# A nanobody against the ParE toxin, mutation by mutation

The binder covers a mostly helical surface of ParE, the toxin of an Actinomyces ParDE toxin-antitoxin system. Here, leucines, valines and alanines lie among polar and charged side chains.

Target sequence: MRSYVVRYLPRAQQELADAGLSVLEVSGDVDSAVRTVRHIVTVINSLSTMPSRHRVYTPSRSLSREYRYVRADQHLAFYWVDDESATVTVVRIIHVRADISRHLE

Starting nanobody: QVKLEESGGGLVQAGGSLRLSCAASGRTFSILLMGWFRQTPGKERELVAAILLDDGRTHYADSVKGRFTISRDNAKSTVYLQMNSLKPEDTAVYYCAALDLFRPGAYWGPGTQVTVSS

Backbone model:
């Protein structure tokens, strides 16, 4: 079984932090914020194996690259797979209620 | 592994100011956000302020807005809490916390006592 290195673009790291901060703001509970971030990270870490098993995002407009995505509770993690380098790049972490077409290029 | 160390606590008269520092050491490159929490005996720990380390966005509890300012110095891996117009109700142990990208769970400092006399 081929293993992929999972890395985050700076925007995705920031969006992960935003997810944690949002839970902290709403709940006032650091444990809830930690659980949310941990769950997202756990789902993303699973992309180290068979990362192409998840759906390709097919927007109404053309994008410069093929995005795959995986759901972690209330968020979608969008990523690229590079089979030559065995690398998964997490590009965005977007709340499921956001207008996704507005956030991708 | 990340270690957090608070400093700057102490005794101050009401209306006074203190500046808390929290220095992070170890593998600090993956810390996403840092914050300050406080706890009085018999009560739950409550959020005071938080800051995102990438872009500097902040959040404050309503009870401290306009009086406290959180800031960061990424070169020193340090966050600060400037506490102005202190009230006796601000008396608590203040804890620094950090949320890390690669570790489950928050890192916590040992805490620093802030006492505001009336």
């Amino acid at each position: 079984m081929r293993s992929y290195v999972v890395r985050y673009l700076p925007r995705a790291q920031q969006e992960l932090a935003d997810a944690g901060l949002s839970v902290l703001e709403v709940s006032g509970d650091v444990d809830s914020a930690v659980r949310t971030v941990r769950h997202i990270v756990t789902v993303i870490n699973s992309l180290s194996t068979m990362p192409s098993r998840h759906r390709v995002y097919t927007p109404s407009r053309s994008l410069s690259r093929e995005y795959r995505y995986v759901r972690a509770d209330q968020h979608l993690a969008f990523y690229w797979v590079d089979d030559e380098s065995a690398t998964v790049t997490v590009v965005r972490i977007i709340h499921v209620r956001a207008d996704i077409s507005r956030h991708l290029e | 592994q990340v270690k957090l160390e608070e400093s700057g606590g102490g005794l101050v008269q009401a209306g006074g100011s203190l500046r808390l520092s929290c220095a992070a050491s170890g593998r600090t490159f993956s810390i996403l956000l840092m914050g300050w929490f406080r706890q009085t005996p018999g009560k739950e720990r409550e959020l005071v302020a938080a800051i995102l380390l990438d872009d500097g966005r902040t959040h404050y509890a309503d009870s401290v807005k306009g009086r406290f300012t959180i800031s960061r110095d990424n070169a020193k891996s340090t966050v600060y809490l400037q506490m102005n117009s202190l009230k006796p109700e601000d008396t608590a142990v203040y804890y620094c916390a950090a949320l890390d990208l690669f570790r489950p769970g928050a890192y916590w400092g040992p805490g620093t006592q802030v006492t505001v006399s009336s």

Residues are numbered sequentially along each chain, without an antibody numbering scheme. Every structure and binding effect described here is inferred by computation, and none has been observed experimentally.

Initially, the binder's CDR1 and CDR2 loops lie along the target helix carrying Q13 to E25, while CDR3 reaches target Y8, Q13, L16, V37 and R38. Each step mutates the binder and is compared with the reference, the best design so far.

## Step 1: R57D

R57, in CDR2, forms a salt bridge with target D18. With aspartate there, the nanobody is predicted to bind worse and has no reliable placement. The swap probably turns an attraction into repulsion between two acids.

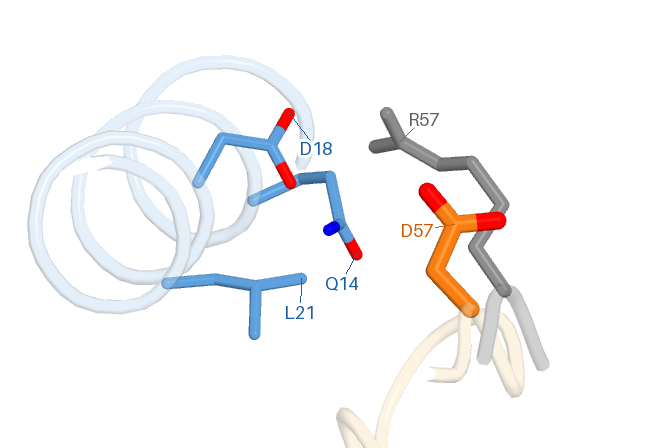
R57D near target Q14, D18 and L21, with the old side chain gray, the new one orange and target residues blue. Here and below, any dashes link polar atoms that lie close in one sampled model; the text goes by what most predictions agree on, which may be fewer bonds.

## Step 2: L33A + D54E

L33, in CDR1, rests against target L21, and D54, in CDR2, grazes target P10 and Q14. Predicted binding hardly changes, so the reference stays. A33 on the binder has no consistent partner, while the longer E54 reaches target Q14; gains and losses may cancel.

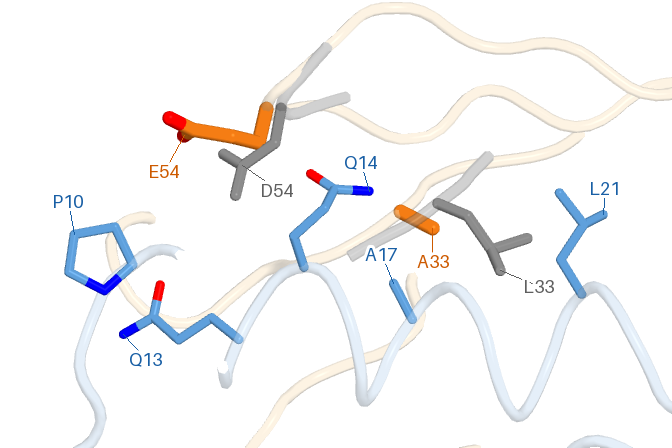
L33A + D54E beside target P10, Q13, Q14, A17 and L21.

## Step 3: L101S

CDR3's L101 nestles among target Y8, Q13 and L16. The serine variant is less likely to bind, by the model, and its position is uncertain. A small polar side chain presumably leaves this partly hydrophobic patch uncovered.

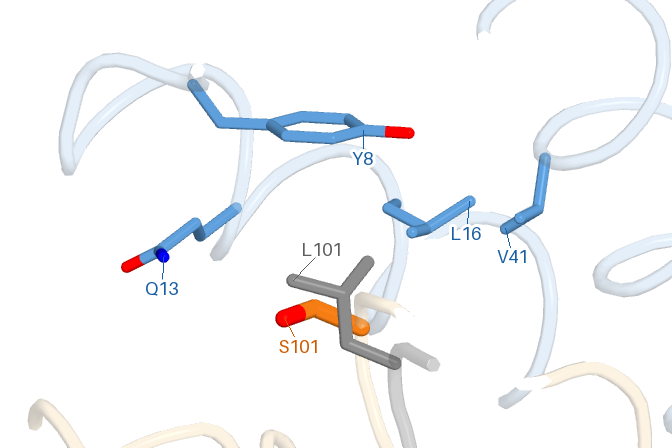
L101S with target Y8, Q13, L16 and V41.

## Step 4: L32V + A106P

L32, in CDR1, contacts target Q13, L16 and A17; A106, in CDR3, only brushes target V34. Together the mutations are predicted to weaken binding. No dependable complex emerges, and their effects cannot be separated here.

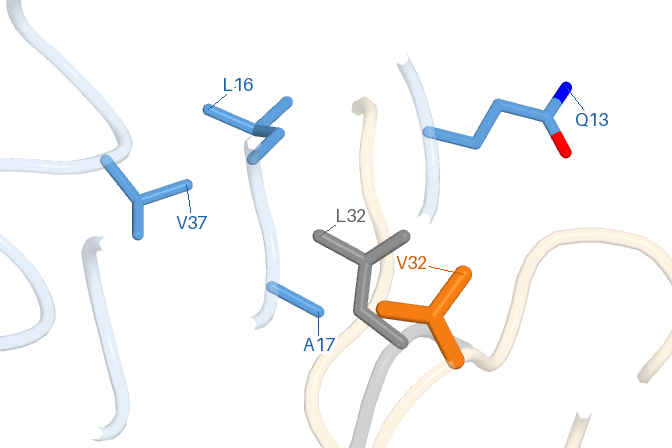
L32V with target Q13, L16, A17 and V37.

## Step 5: L99S

L99, in CDR3, leans on target V37. Serine makes binding less likely, by the model, and leaves the arrangement unresolved. Its hydroxyl is probably a poor substitute for hydrocarbon beside a valine.

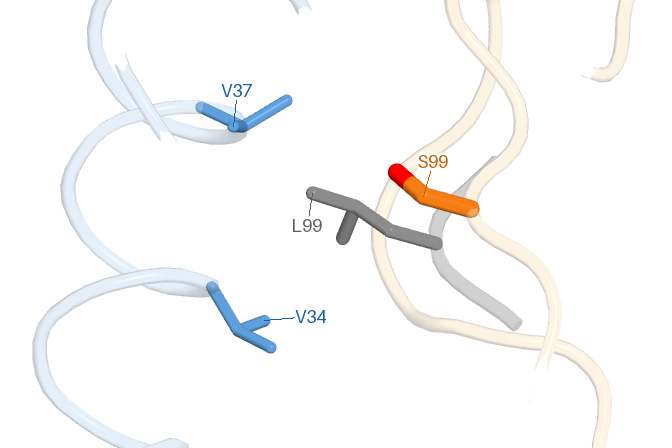
L99S near target V34 and V37.

## Step 6: R57Y

Tyrosine replaces the arginine that pairs with target D18. This design is predicted to bind worse, with no trustworthy placement. Tyrosine is uncharged, so losing the salt bridge may be costly even without added repulsion.

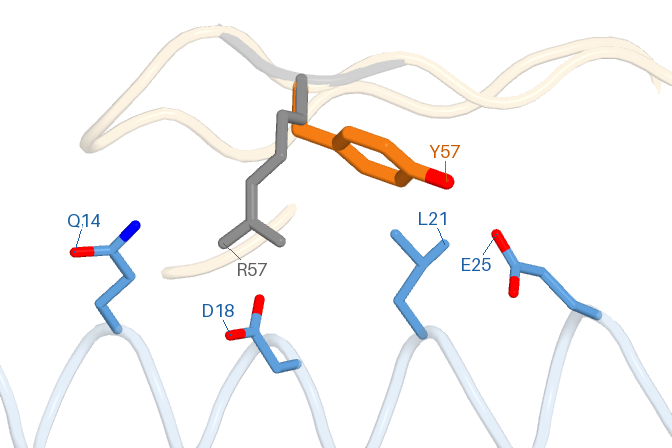
R57Y laid onto the earlier design's pose, near target Q14, D18, L21 and E25.

## Step 7: L99I

L99, still against target V37, becomes its isomer isoleucine. The nanobody is predicted to bind far better and becomes the reference. I99 meets target V30 and V34, while binder L33 and L47 pick up target G20 and G28, although some contacts around target Y8, Q13 and L16 disappear. Branching closer to the backbone seems to fit this valine-rich surface better.

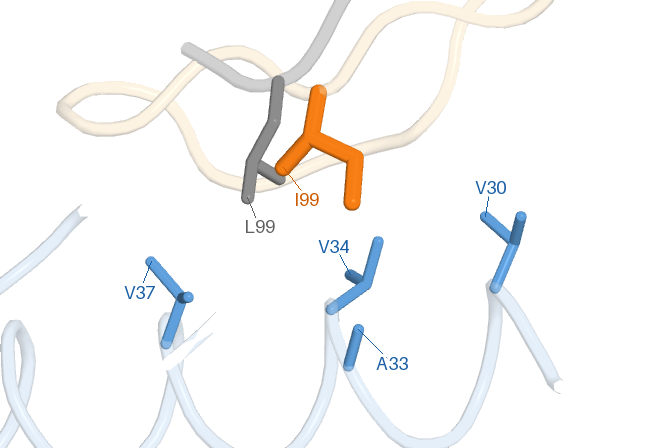
L99I among target V30, A33, V34 and V37.

## Step 8: L52Y + F102W

In the reference, CDR2's L52 covers target A17, D18 and L21, and CDR3's F102 touches target Y8, Q13 and L16. The pair is much less likely to bind, by the model. Y52 keeps its neighbors and adds a hydrogen bond to target D18, but W102 loses target L16, and the contacts with target G20 and G28 vanish. Either larger ring could be disturbing the fit.

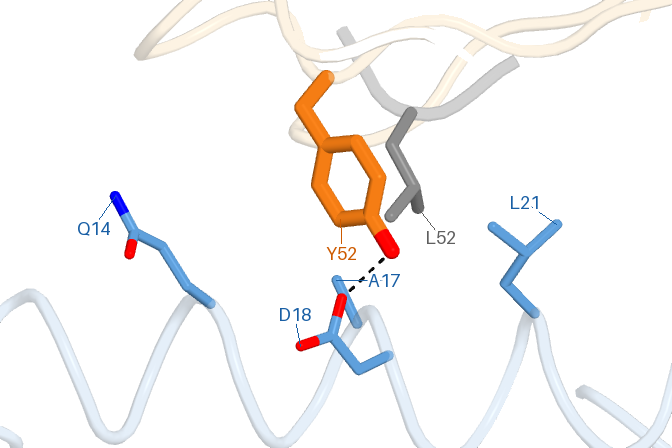
L52Y with target Q14, A17, D18 and L21.

## Step 9: A106P

A106 sits at the edge of contact with target V30 and V34. Proline improves predicted binding and is carried forward alongside L99I. Its ring settles against both valines, and binder I99 gains target A33. Proline probably adds nonpolar surface while stiffening CDR3. This casts suspicion on L32V in step 4, though that design also lacked I99.

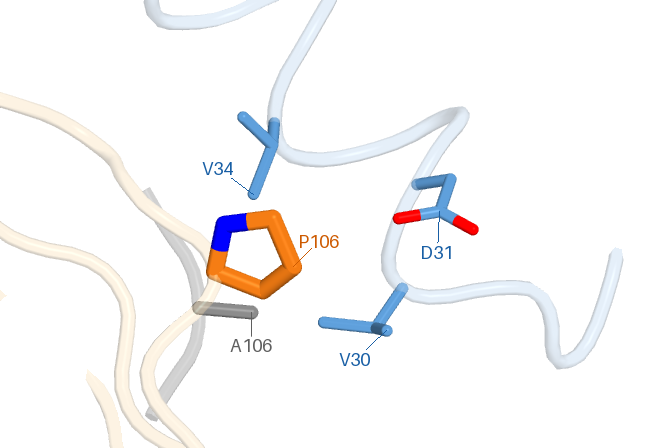
A106P beside target V30, D31 and V34.

## Step 10: R57Y

R57 still pairs with target D18 when tyrosine is tried in the updated reference. Predicted binding is far worse. Y57 lies against target L21, but the salt bridge is gone, as are binder L33's contacts with target G20 and L24. Aromatic packing apparently cannot replace the charge.

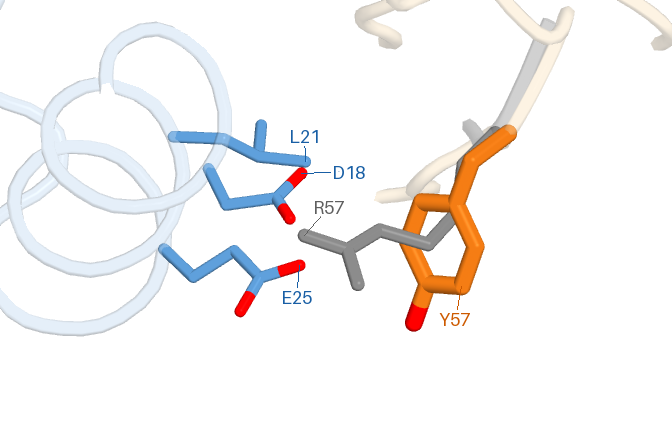
R57Y near target D18, L21 and E25.

## Step 11: L52V + G105N

L52 spans target A17, D18 and L21, while the backbone of CDR3's G105 hydrogen-bonds to target R38. By the model, this variant is far less likely to bind, and it cannot be placed reliably. Valine has less reach, and asparagine restricts the backbone more than glycine; either could matter.

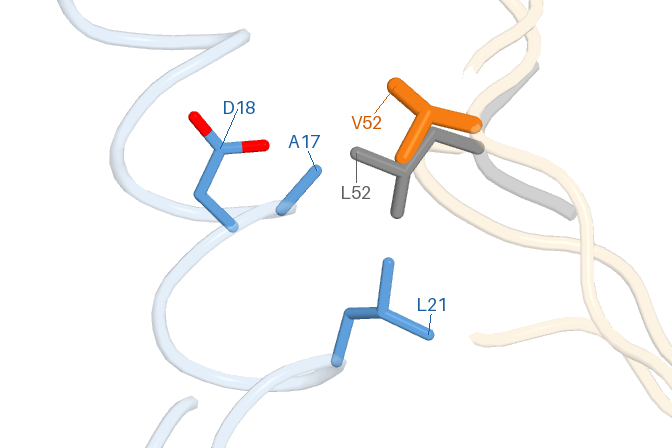
L52V with target A17, D18 and L21.

## Step 12: L101I

L101 now touches target Y8 and Q13. Isoleucine here is predicted to bind worse. It keeps both partners and adds target L16, while binder L33 loses target L24. The contacts do not clearly explain the decline, but together with the serine result it suggests a preference for leucine's particular shape.

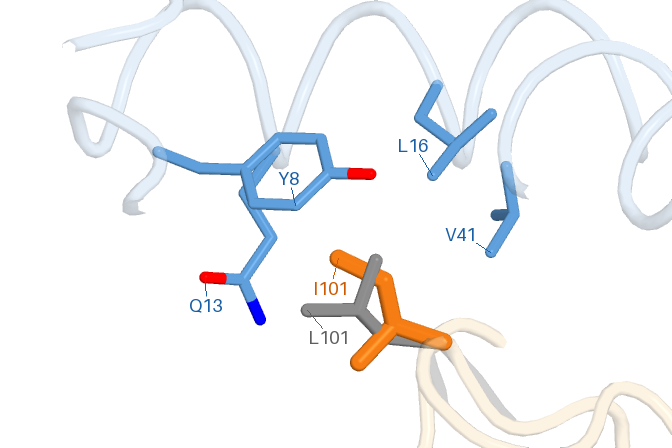
L101I among target Y8, Q13, L16 and V41.

## Step 13: L52N

Asparagine replaces the leucine lying over target A17, D18 and L21. The variant is about as likely to bind, by the model, and the reference is unchanged. N52 hydrogen-bonds to target D18 and the backbone of target Q14. These bonds may repay the lost packing, so this position need not be hydrophobic.

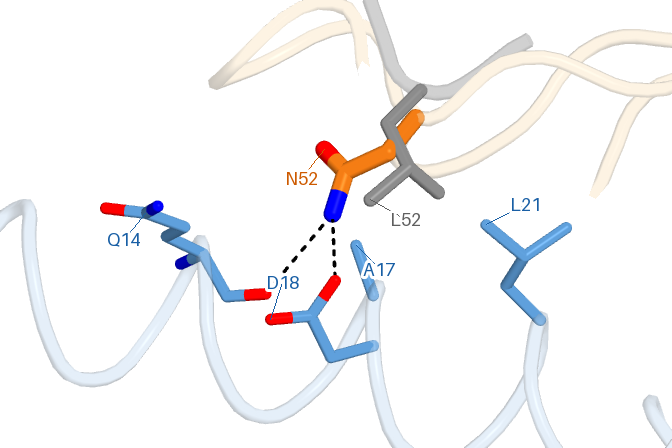
L52N beside target Q14, A17, D18 and L21.

## Step 14: P104E

CDR3's P104 presses against target V37 and R38. With glutamate, the design is predicted to bind much worse. E104 only skims target R38, forming no salt bridge, and several contacts elsewhere lapse, although binder R103 gains a backbone hydrogen bond to that arginine. Proline's compact, rigid ring probably matters more than a nearby opposite charge.

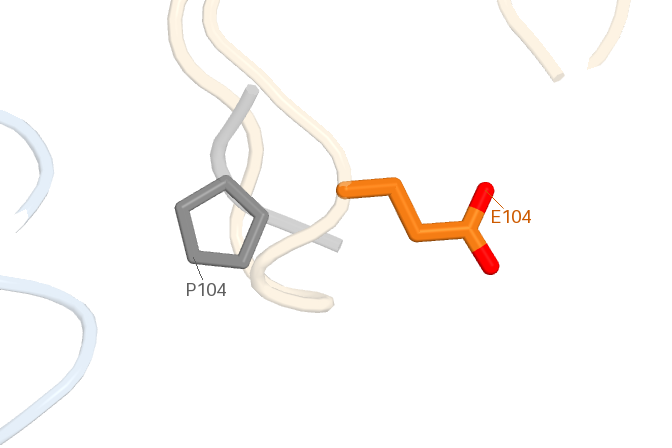
P104E with the old binder laid onto the new pose, and no target residue close enough to draw.

## Step 15: D54F + I99V

D54 lightly touches target Q14, whereas I99 contacts target V30, A33, V34 and V37. Binding becomes far less likely, by the model, with no convincing complex. Valine may underfill isoleucine's space, but the bulky phenylalanine could also be responsible.

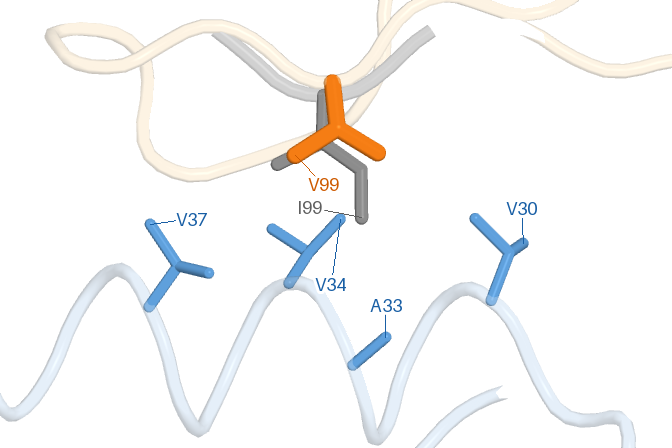
I99V among target V30, A33, V34 and V37.

## Step 16: D55Q + R57Y

CDR2's D55 touches and hydrogen-bonds to target Q14 but lies near the like-charged target D18, R57's partner. The combination is predicted to bind far worse and has no settled placement. R57Y alone already carries a large penalty, so little can be learned about glutamine.

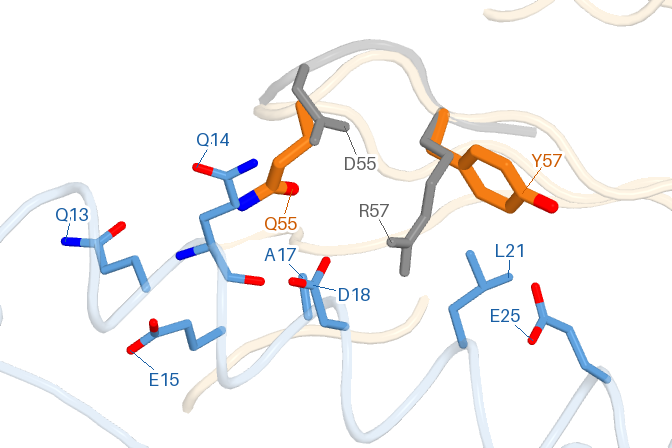
D55Q + R57Y laid onto the earlier design's pose, near target Q14, D18, L21 and E25.

## Step 17: L101T + G105L

L101 contacts target Y8 and Q13, and G105 makes its backbone hydrogen bond to target R38. Predicted binding falls sharply, and the binder's position becomes uncertain. Threonine may cover too little of the patch, or leucine may strain the loop at 105. Neither is tested alone.

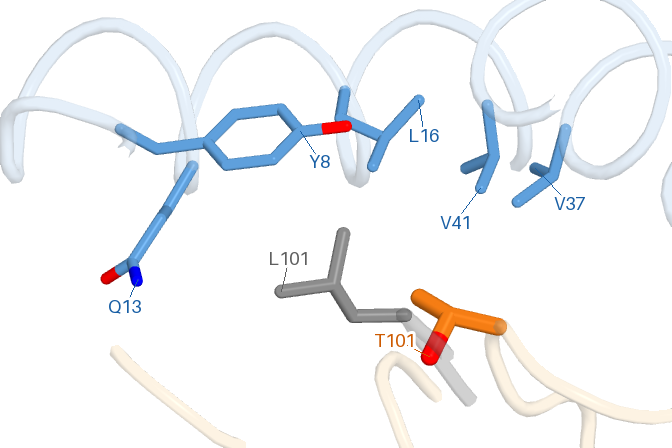
L101T with target Y8, Q13, L16, V37 and V41.

## Step 18: L32M + H59L

L32 rests on target L16 and A17, and CDR2's H59 on target E25. This design is less likely to bind, by the model. M32 reaches target A17, G20 and V37, and L59 meets target L21, L24 and E25, but other residues lose contact with target Q14, D18 and G20. The broader hydrophobic coverage may come at the expense of neighboring residues' fit.

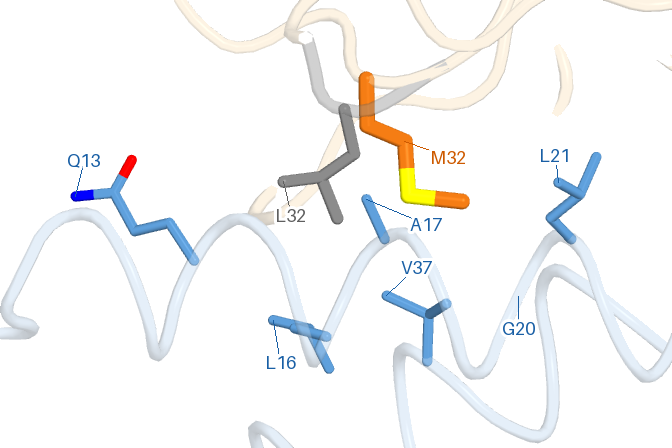
L32M among target Q13, L16, A17, G20, L21 and V37.

## Step 19: L52I + D55S

L52 covers target A17, D18 and L21, and D55 hydrogen-bonds to target Q14 while sitting close to target D18. The pair is predicted to bind better and becomes the reference. I52 keeps the same partners, and S55 merely brushes target Q14. Binder R57 adds a salt bridge to target E25 and contact with target L21. Removing an acid near target D18 plausibly relieves repulsion, though isoleucine's shape could contribute too.

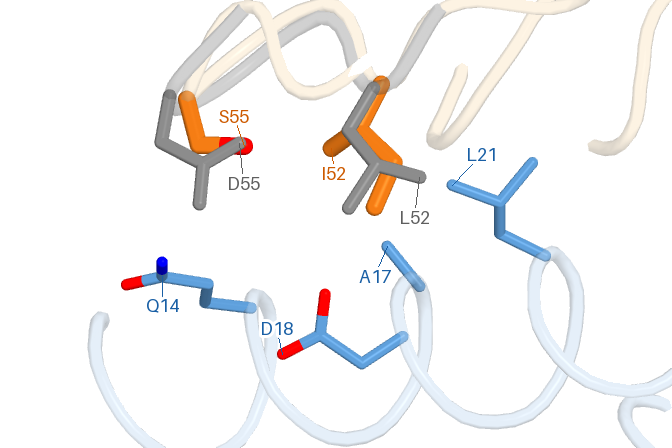
L52I + D55S beside target Q14, A17, D18 and L21.

## The final design

The best design carries L52I + D55S + L99I + A106P. It is predicted to bind far better than the starting nanobody, and its interface is modelled with confidence.

Final sequence: QVKLEESGGGLVQAGGSLRLSCAASGRTFSILLMGWFRQTPGKERELVAAIILDSGRTHYADSVKGRFTISRDNAKSTVYLQMNSLKPEDTAVYYCAAIDLFRPGPYWGPGTQVTVSS

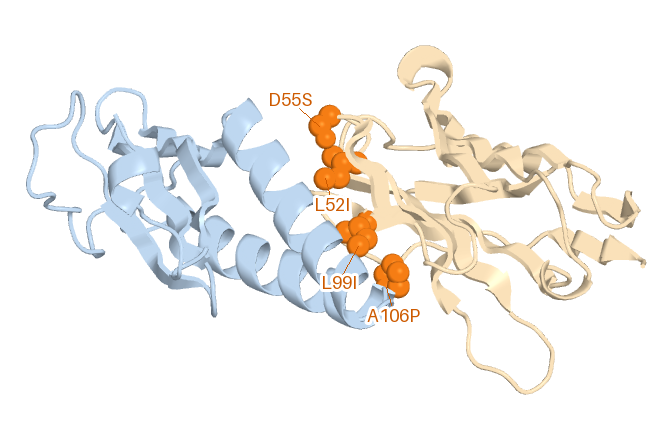
The whole final complex, with the target pale blue, the binder pale orange and side chains that differ from the start as orange spheres.

## What this target wants from a binder

Over target V30, A33, V34 and V37, the predictions favor closely fitted nonpolar side chains: isoleucine at binder position 99, and proline at 104 and 106. Near target Y8 and Q13, they prefer leucine at 101 to serine or isoleucine. G105, whose backbone bonds to target R38, seems worth keeping, although it is only ever mutated alongside another residue.

Along the other helix, they favor arginine at binder position 57, pairing with target D18 and E25. Position 52 accommodates leucine or asparagine, and isoleucine does well together with a neutral serine at 55. Binder L32 and L33 cover target L16 to L21, with 33 apparently tolerant of change.

The predictions argue against losing the positive charge at 57, placing serine at 99 or 101, or putting glutamate at 104. More tentatively, they discourage acids near target D18 and larger rings at 52 and 102 together. Throughout, modelled binding seems to depend more on shape and well-placed charge than on added contacts.